A minibinder against a bacterial polymerase nucleotidyl transferase domain-containing protein

The starting design was an 80-residue helical minibinder that laid its first and third helices against a surface made mostly of loops. Its target was a bacterial polymerase nucleotidyl transferase domain-containing protein, or possibly one domain of it. All structures were computed, and each verdict on binding came from a prediction rather than a measurement.

Target sequence: MPVPSLPSFAITWPNRQTVDEAVRRWAAELVRKHPVPRILAIGYFGSYARGDWGFGSDVDLLVIVEDDPTPFIERAVRYQTLSLPVPADLFVYTRDEWQAIQEQPSGRHIAREVVWVWPAGNGGSIQTSPAT

Starting design: SEEDRIKKGKAAFLFFLEAKAILLDIIDNGGDEEEFKKEFDKLMEEYKKEFGDDEEFVNFMKKIKKDFLKALKYILKQQQ

The predicted pose of the binder on its target:
Amino acid sequence: MPVPSLPSFAITWPNRQTVDEAVRRWAAELVRKHPVPRILAIGYFGSYARGDWGFGSDVDLLVIVEDDPTPFIERAVRYQTLSLPVPADLFVYTRDEWQAIQEQPSGRHIAREVVWVWPAGNGGSIQTSPAT
Amino acid sequence: SEEDRIKKGKAAFLFFLEAKAILLDIIDNGGDEEEFKKEFDKLMEEYKKEFGDDEEFVNFMKKIKKDFLKALKYILKQQQ
């Protein structure tokens, strides 16, 4: 008796490699589209950075800008994430704000696990640089 | 069960893709928030037929609605 088999790829939430590649492409495009405020670094953290993502997981995105007088709560909507294959939570900090939150335990945790994807050539899984 | 988890994961991914298609179509054709809510709610009701009692799945759909409405509001303001 034949039993139809379902392709396994048709039932999988996007894996880490898929999301990493999409975020890198998204980051490069974001910088081209938004010359002001000047973007210093882009990365992701959370479950996709740690490798413990699951079904329904979003990607936690981090954008560091040189300066931005816009209130924090209003910044993220400016940057569209619709090209990404999963839902996204986007956080935009100025350089000074990012430095300040790294003085707190929660900010140090993020800094330890973040995968920086822009500028191009950042290949490490966790880095605290390089917004210089 | 593992079978139920796989089924739910597939459904969640398909829902996200379909929801994004609705949003992009609205943006491309100059629709508004009311049209988006109407189409999104139709999709949500379709999935509630199987997943309406799954609180996690319903909350996932509501989160997507909220996020996509926020994005649409911003895009519509930029077109003025």

On the binder's first helix, Arg5 rested on target Phe55, Phe13 on target Trp13 and Pro14, Phe16 on target Val86 and Pro87, and Leu23 on target Leu82. Binder Lys20 hydrogen-bonded to the target backbone at Leu82 and Leu84.

On the third helix, Phe60 met target Trp13, Ile64 met target Pro87, and Phe68 met target Leu82. Binder Lys70 and Tyr74 lay against target Val77, with Tyr74 also reaching target Arg78, and binder Ile75 touched target Gln80. Binder Lys63 formed salt bridges with target Asp58 and Asp89, while binder Asp67 sat close to the like charge of Asp89.

1. With Lys20Trp in the first helix, predicted affinity decreased relative to the starting design. The lysine had donated hydrogen bonds to the target backbone at Leu82 and Leu84, whereas the mutant could not be placed reliably. A bulky indole probably cannot stand in for a small ammonium group on a flexible arm.

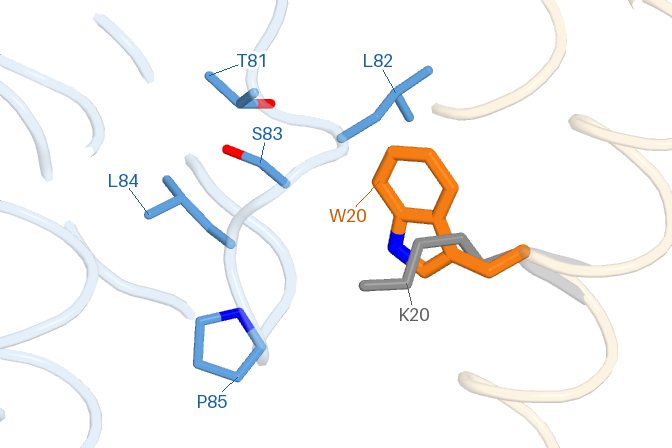
Lys20Trp laid onto the earlier pose beside target Thr81 to Pro85, with the old side chain gray, the new one orange and target residues blue. Here and below, any dashes link polar atoms that lie close in one sampled model; the discussion ignores those that don't recur across predictions.

2. Phe16Val, also in the first helix, was expected to hurt binding. The phenyl ring had covered target Val86 and Pro87, and no dependable pose emerged without it. Valine is hydrophobic too but much shorter, which suggests that this patch requires reach as well as nonpolar character.

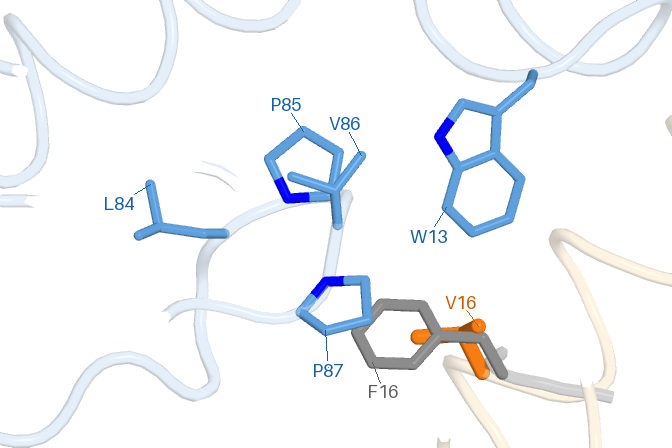
Phe16Val with target Trp13 and Leu84 to Pro87.

3. The third-helix replacement Ile75Phe lowered predicted affinity. Isoleucine had rested against target Gln80, but the mutant's position on the target was uncertain. A rigid ring may have fitted poorly where a compact, branched side chain had sat.

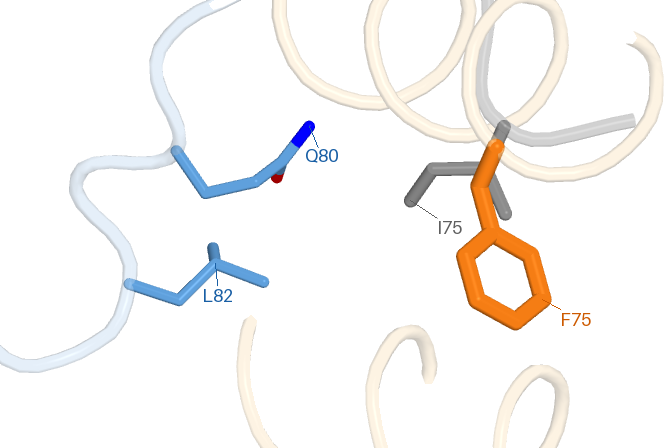
Ile75Phe with target Gln80 and Leu82.

4. Predicted affinity decreased when Phe16Met was combined with Ala71Ile. Phe16 had lain on target Val86 and Pro87, while Ala71, in the third helix, had only grazed target Gln80. The mutant had no trustworthy pose. Trading a flat ring for a flexible chain could have been costly, as could the added bulk at position 71, but the effects were not separated.

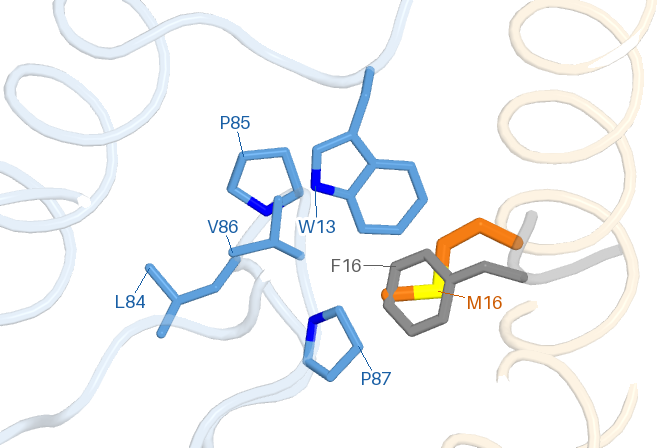
Phe16Met with target Trp13 and Leu84 to Pro87.

5. Phe68Tyr, in the third helix, left predicted affinity about the same and was not kept. The phenylalanine had touched target Leu82. Tyrosine preserves the ring and adds a hydroxyl, but the modelled complex was too uncertain to show whether the contact survived.

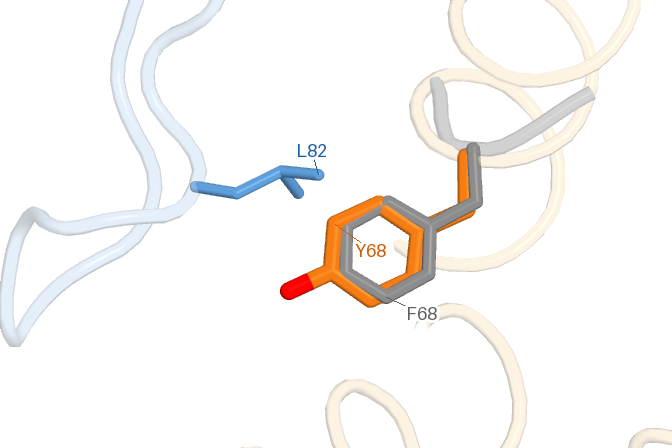
Phe68Tyr with target Leu82.

6. Together, Leu24Tyr and Ile75Met were expected to hurt. Leu24, in the first helix, had made only glancing contact with target Leu82, and Ile75 had leaned on target Gln80. Neither new side chain could be located with confidence. The result agreed with a preference for isoleucine at position 75, although the tyrosine could equally have been responsible.

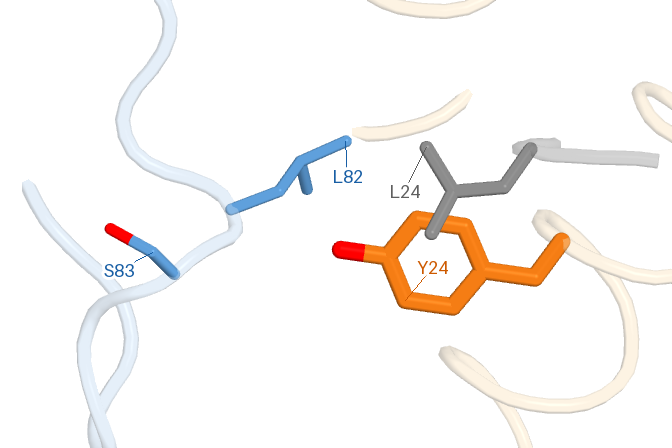
Leu24Tyr with target Leu82 and Ser83.

7. The first-helix pair Lys10Glu and Phe16Trp made little difference to predicted affinity. Glutamate settled against target Ile11, which the lysine had scarcely reached. Tryptophan retained the contacts with target Val86 and Pro87, extended to target Trp13 and Pro85, and hydrogen-bonded to the Pro85 backbone. A larger ring thus seemed acceptable, but the extra contacts brought no net gain, and the starting design remained the best design so far.

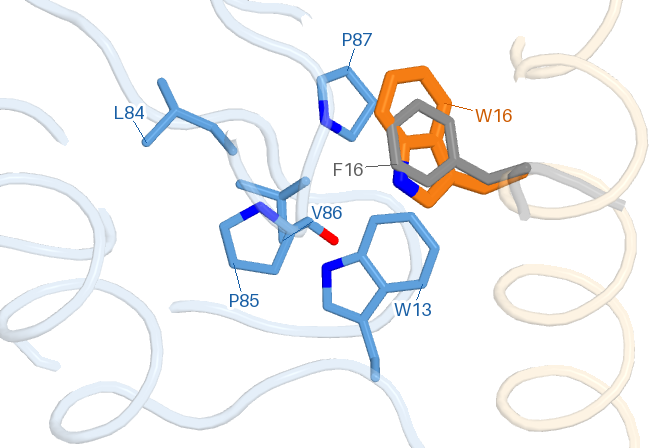
Phe16Trp with target Trp13 and Leu84 to Pro87.

8. Lys20Tyr decreased predicted affinity. The lysine's hydrogen bonds to the backbone of target Leu82 and Leu84 gave way to a poorly defined complex. Tyrosine can donate a hydrogen bond, but a lone hydroxyl on a rigid ring is probably less able than an ammonium group to bridge backbone carbonyls.

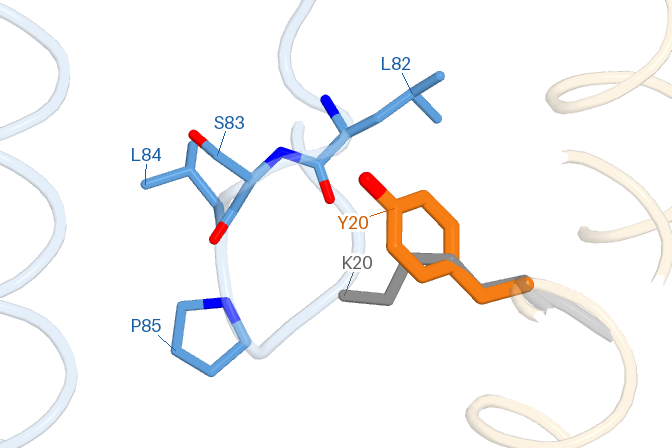
Lys20Tyr laid onto the earlier pose, with target Leu82 to Pro85.

9. A mutant carrying both Lys20Tyr and Tyr74Phe was expected to bind less well. Besides removing the lysine that bonded to target Leu82 and Leu84, it took the hydroxyl from a third-helix ring lying on target Val77 and Arg78. No reliable pose resulted. Because Lys20Tyr was unfavorable alone, this said little about the hydroxyl at position 74.

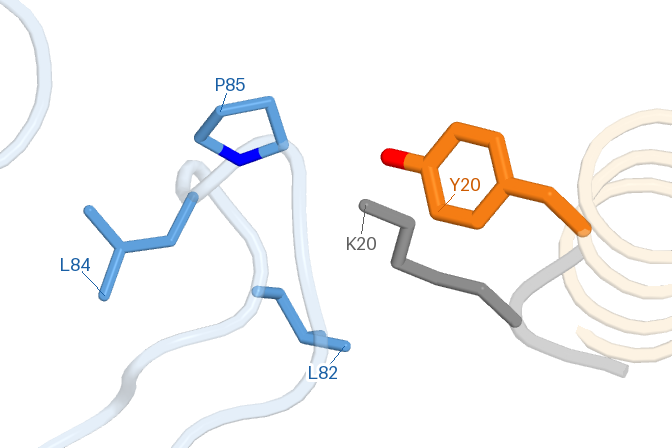
Lys20Tyr with target Leu82, Leu84 and Pro85.

10. With Ala71Gln in the third helix, predicted affinity increased. Alanine had hardly reached target Gln80, whereas the longer glutamine lay against target Leu82. The close approach of binder Asp67 to target Asp89 also disappeared, so both added packing and reduced charge repulsion may have contributed. This mutant became the best design so far, and Gln71 was carried forward.

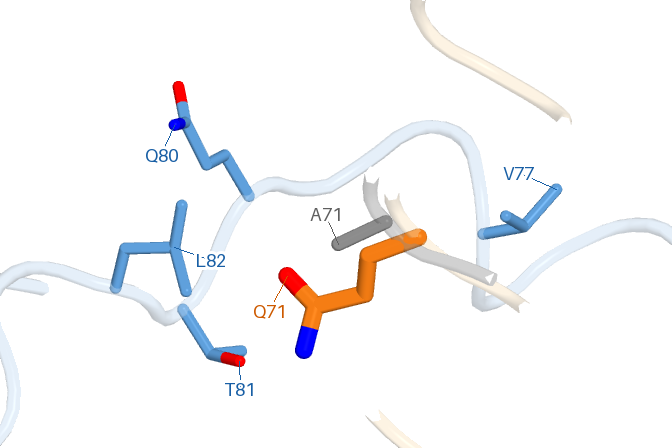
Ala71Gln with target Val77, Gln80, Thr81 and Leu82.

11. Predicted affinity was essentially unchanged when Phe68Leu was added to the Gln71 design. The ring had rested on target Leu82, which the smaller leucine only brushed. That contact apparently contributed little, in keeping with the neutral result for tyrosine at this position. Phe68 was retained.

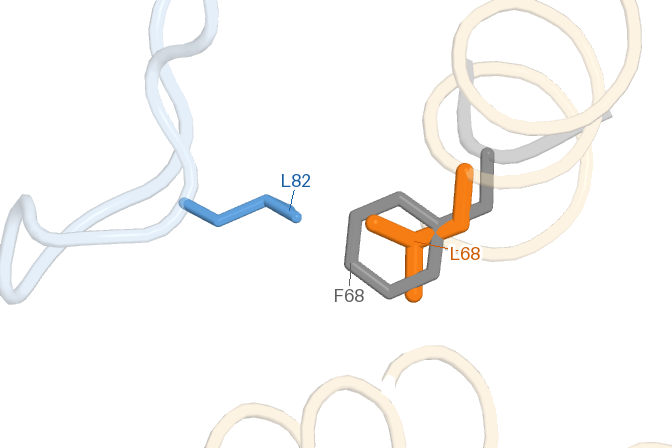
Phe68Leu with target Leu82.

12. Phe16Tyr with Lys20Tyr caused a large decrease in predicted affinity. In the best design so far, Phe16 covered target Pro85, Val86 and Pro87, while Lys20 lay along target Leu82 and bonded to the backbone there and at Leu84. The mutant, altered at both neighboring holds on this loop, could not be positioned with confidence. Loss of the lysine probably contributed, but the share due to Phe16Tyr was unknown.

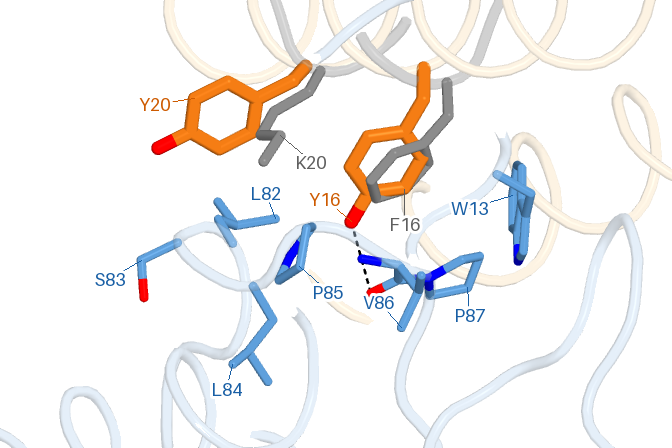
Phe16Tyr and Lys20Tyr with target Trp13 and Leu82 to Pro87.

13. The combination of Phe16Asn and Glu56Asp was expected to hurt greatly. Phe16 had spanned target Pro85 to Pro87, and Glu56, in the third helix, had touched target Phe55. The new contacts could not be established. A small, polar asparagine is a poor match for proline and valine and was the likelier cause, though the shortened acid was not tested alone.

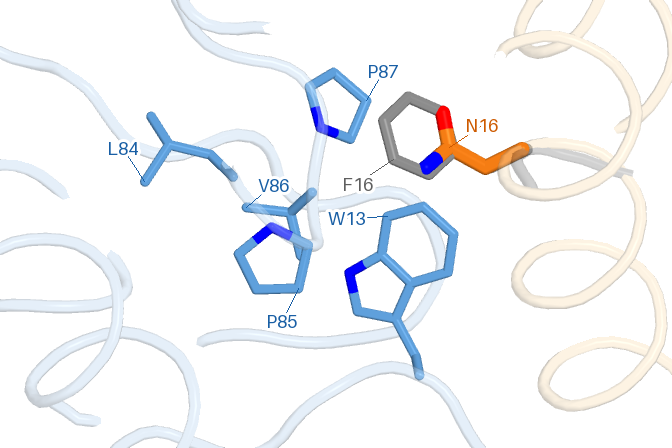
Phe16Asn laid onto the earlier pose, with target Trp13 and Leu84 to Pro87.

14. Leu23Lys, in the first helix, was expected neither to help nor to hurt. Leucine had sat against target Leu82, whereas lysine found no lasting partner, and the binder adopted a different pose. The similar outcome therefore did not show that the leucine was dispensable in the original arrangement. The replacement was not kept.

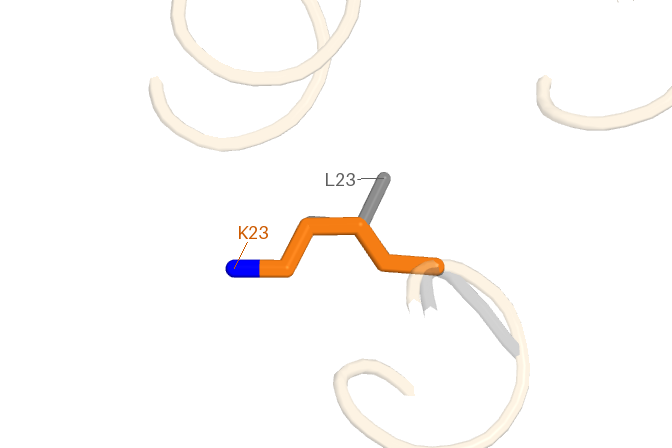
Leu23Lys with the old binder laid onto the new pose and no target residue near enough to be drawn.

15. Predicted affinity fell sharply with Lys63Leu in the third helix. The lysine had formed salt bridges with target Asp58 and Asp89, and the mutant lacked a convincing pose. Leucine cannot pair with a carboxylate, so the likely cost was an acidic patch left without a countercharge.

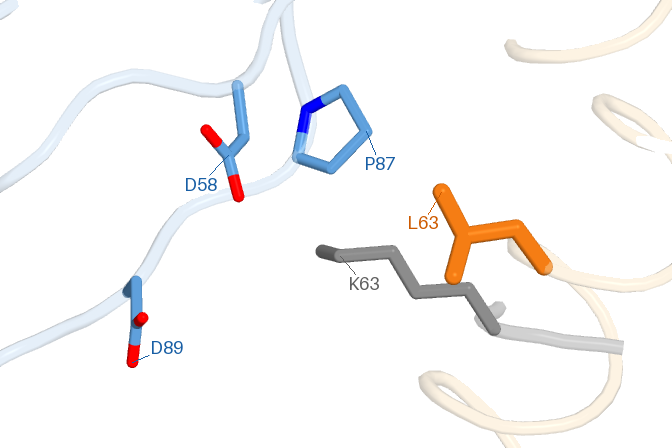
Lys63Leu with target Asp58, Pro87 and Asp89.

16. Lys20Glu greatly decreased predicted affinity. The lysine had touched target Leu82 and hydrogen-bonded to the backbone of Leu82 and Leu84, but where the glutamate would sit was unresolved. A carboxylate cannot donate those bonds and would tend to repel carbonyl oxygens. Taken with the tryptophan and tyrosine mutants, this pointed to a need for a flexible, positively charged donor.

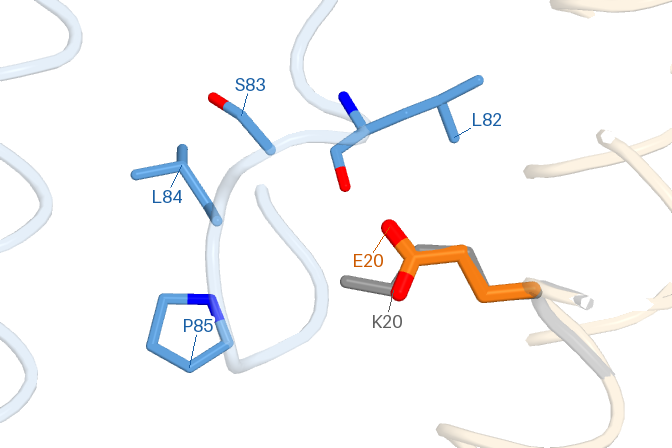
Lys20Glu laid onto the earlier pose, with target Leu82 to Pro85.

17. After the adjacent third-helix replacements Glu56Lys and Phe57Gly, predicted affinity stayed about level. Glu56 had leaned on target Phe55 and Phe57 had skimmed it, while neither new residue kept a stable contact with the target. These contacts appeared to matter little, since even a charge reversal and the loss of a ring were tolerated together. Neither replacement was carried forward.

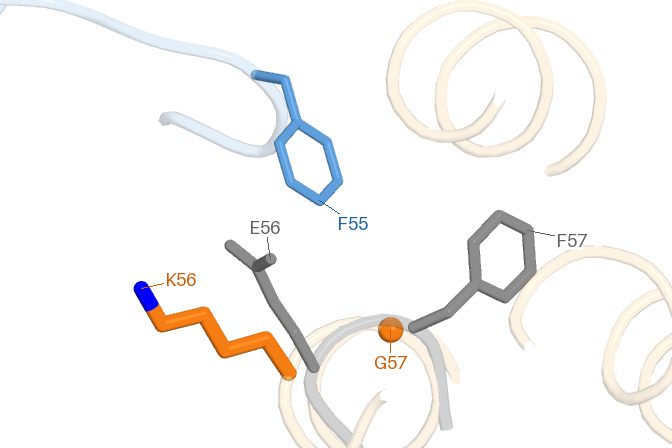
Glu56Lys and Phe57Gly with target Phe55.

18. Gln71Lys was expected to hurt binding. Glutamine had rested on target Leu82, whereas the lysine mutant had no well-defined place on the target. Length alone therefore seemed not to explain glutamine's advantage over alanine. A neutral amide may be easier than a charged amine to accommodate beside a leucine.

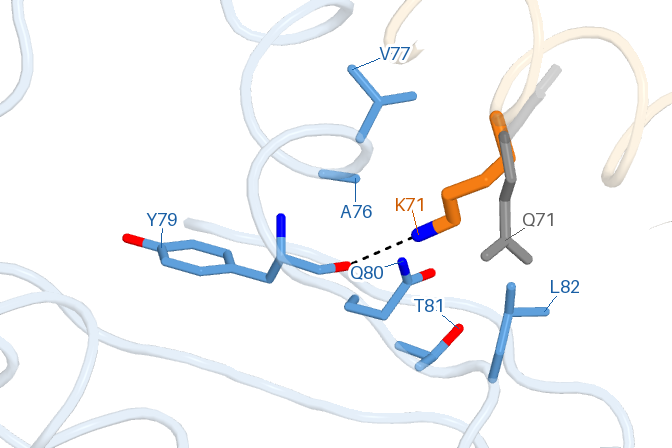
Gln71Lys with target Ala76, Val77 and Tyr79 to Leu82.

19. The first-helix pair Gly9Met and Ile26Val produced a large increase in predicted affinity. Glycine had made only marginal contact with target Trp13 and Phe55, whereas methionine nestled against both and against target Gly54. Binder Phe60 also gained a contact with Phe55. Position 26 had no consistent target contact before or after. A flexible, nonpolar side chain filling space beside the aromatic rings was the more plausible explanation, but no mutant isolated it from Ile26Val. Both replacements were kept.

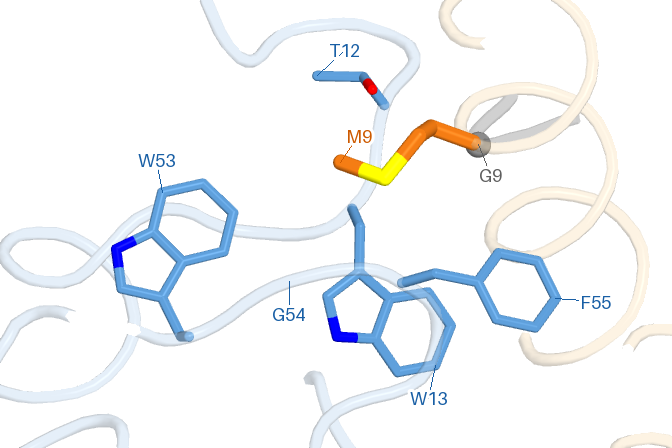
Gly9Met with target Thr12, Trp13, Trp53, Gly54 and Phe55.

The best design overall carried Gly9Met, Ile26Val and Ala71Gln. Its predicted affinity was far higher than that of the starting design, and its interface was modelled with confidence.

Final design: SEEDRIKKMKAAFLFFLEAKAILLDVIDNGGDEEEFKKEFDKLMEEYKKEFGDDEEFVNFMKKIKKDFLKQLKYILKQQQ

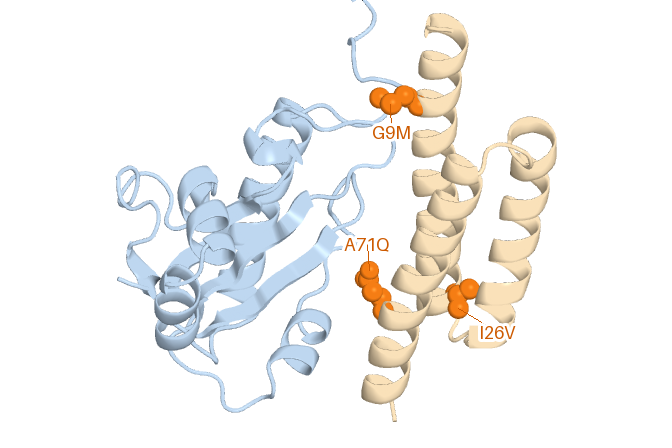
The whole final complex, with the target pale blue, the binder pale orange and the side chains that differ from the start as orange spheres.

Against this target, the predictions favored broad nonpolar cover of two loop patches. Around target Trp13 and Phe55, that cover came chiefly from binder Met9, Ala12, Phe13 and Phe60, although the advantage of methionine over glycine was seen only alongside Val26. Along target Pro85 to Pro87, it came from binder Phe16, supported by Ile64. A large hydrophobic ring seemed to suit position 16: tryptophan was tolerated in a double mutant, valine was unfavorable alone, and methionine, asparagine and tyrosine appeared only in unfavorable pairs.

The predictions also favored two binder lysines, Lys20 to bond with the target backbone at Leu82 and Leu84, and Lys63 to pair with target Asp58 and, in earlier designs, Asp89. Beside target Leu82, neutral glutamine was preferred to alanine or lysine at binder position 71. Binder positions 56, 57 and 68 accepted the replacements tried in mutants that spared these main contacts. The changes to avoid, by the same predictions, were a small side chain at binder position 16, an aromatic or acidic one at 20, loss of the positive charge at 63, and phenylalanine in place of Ile75.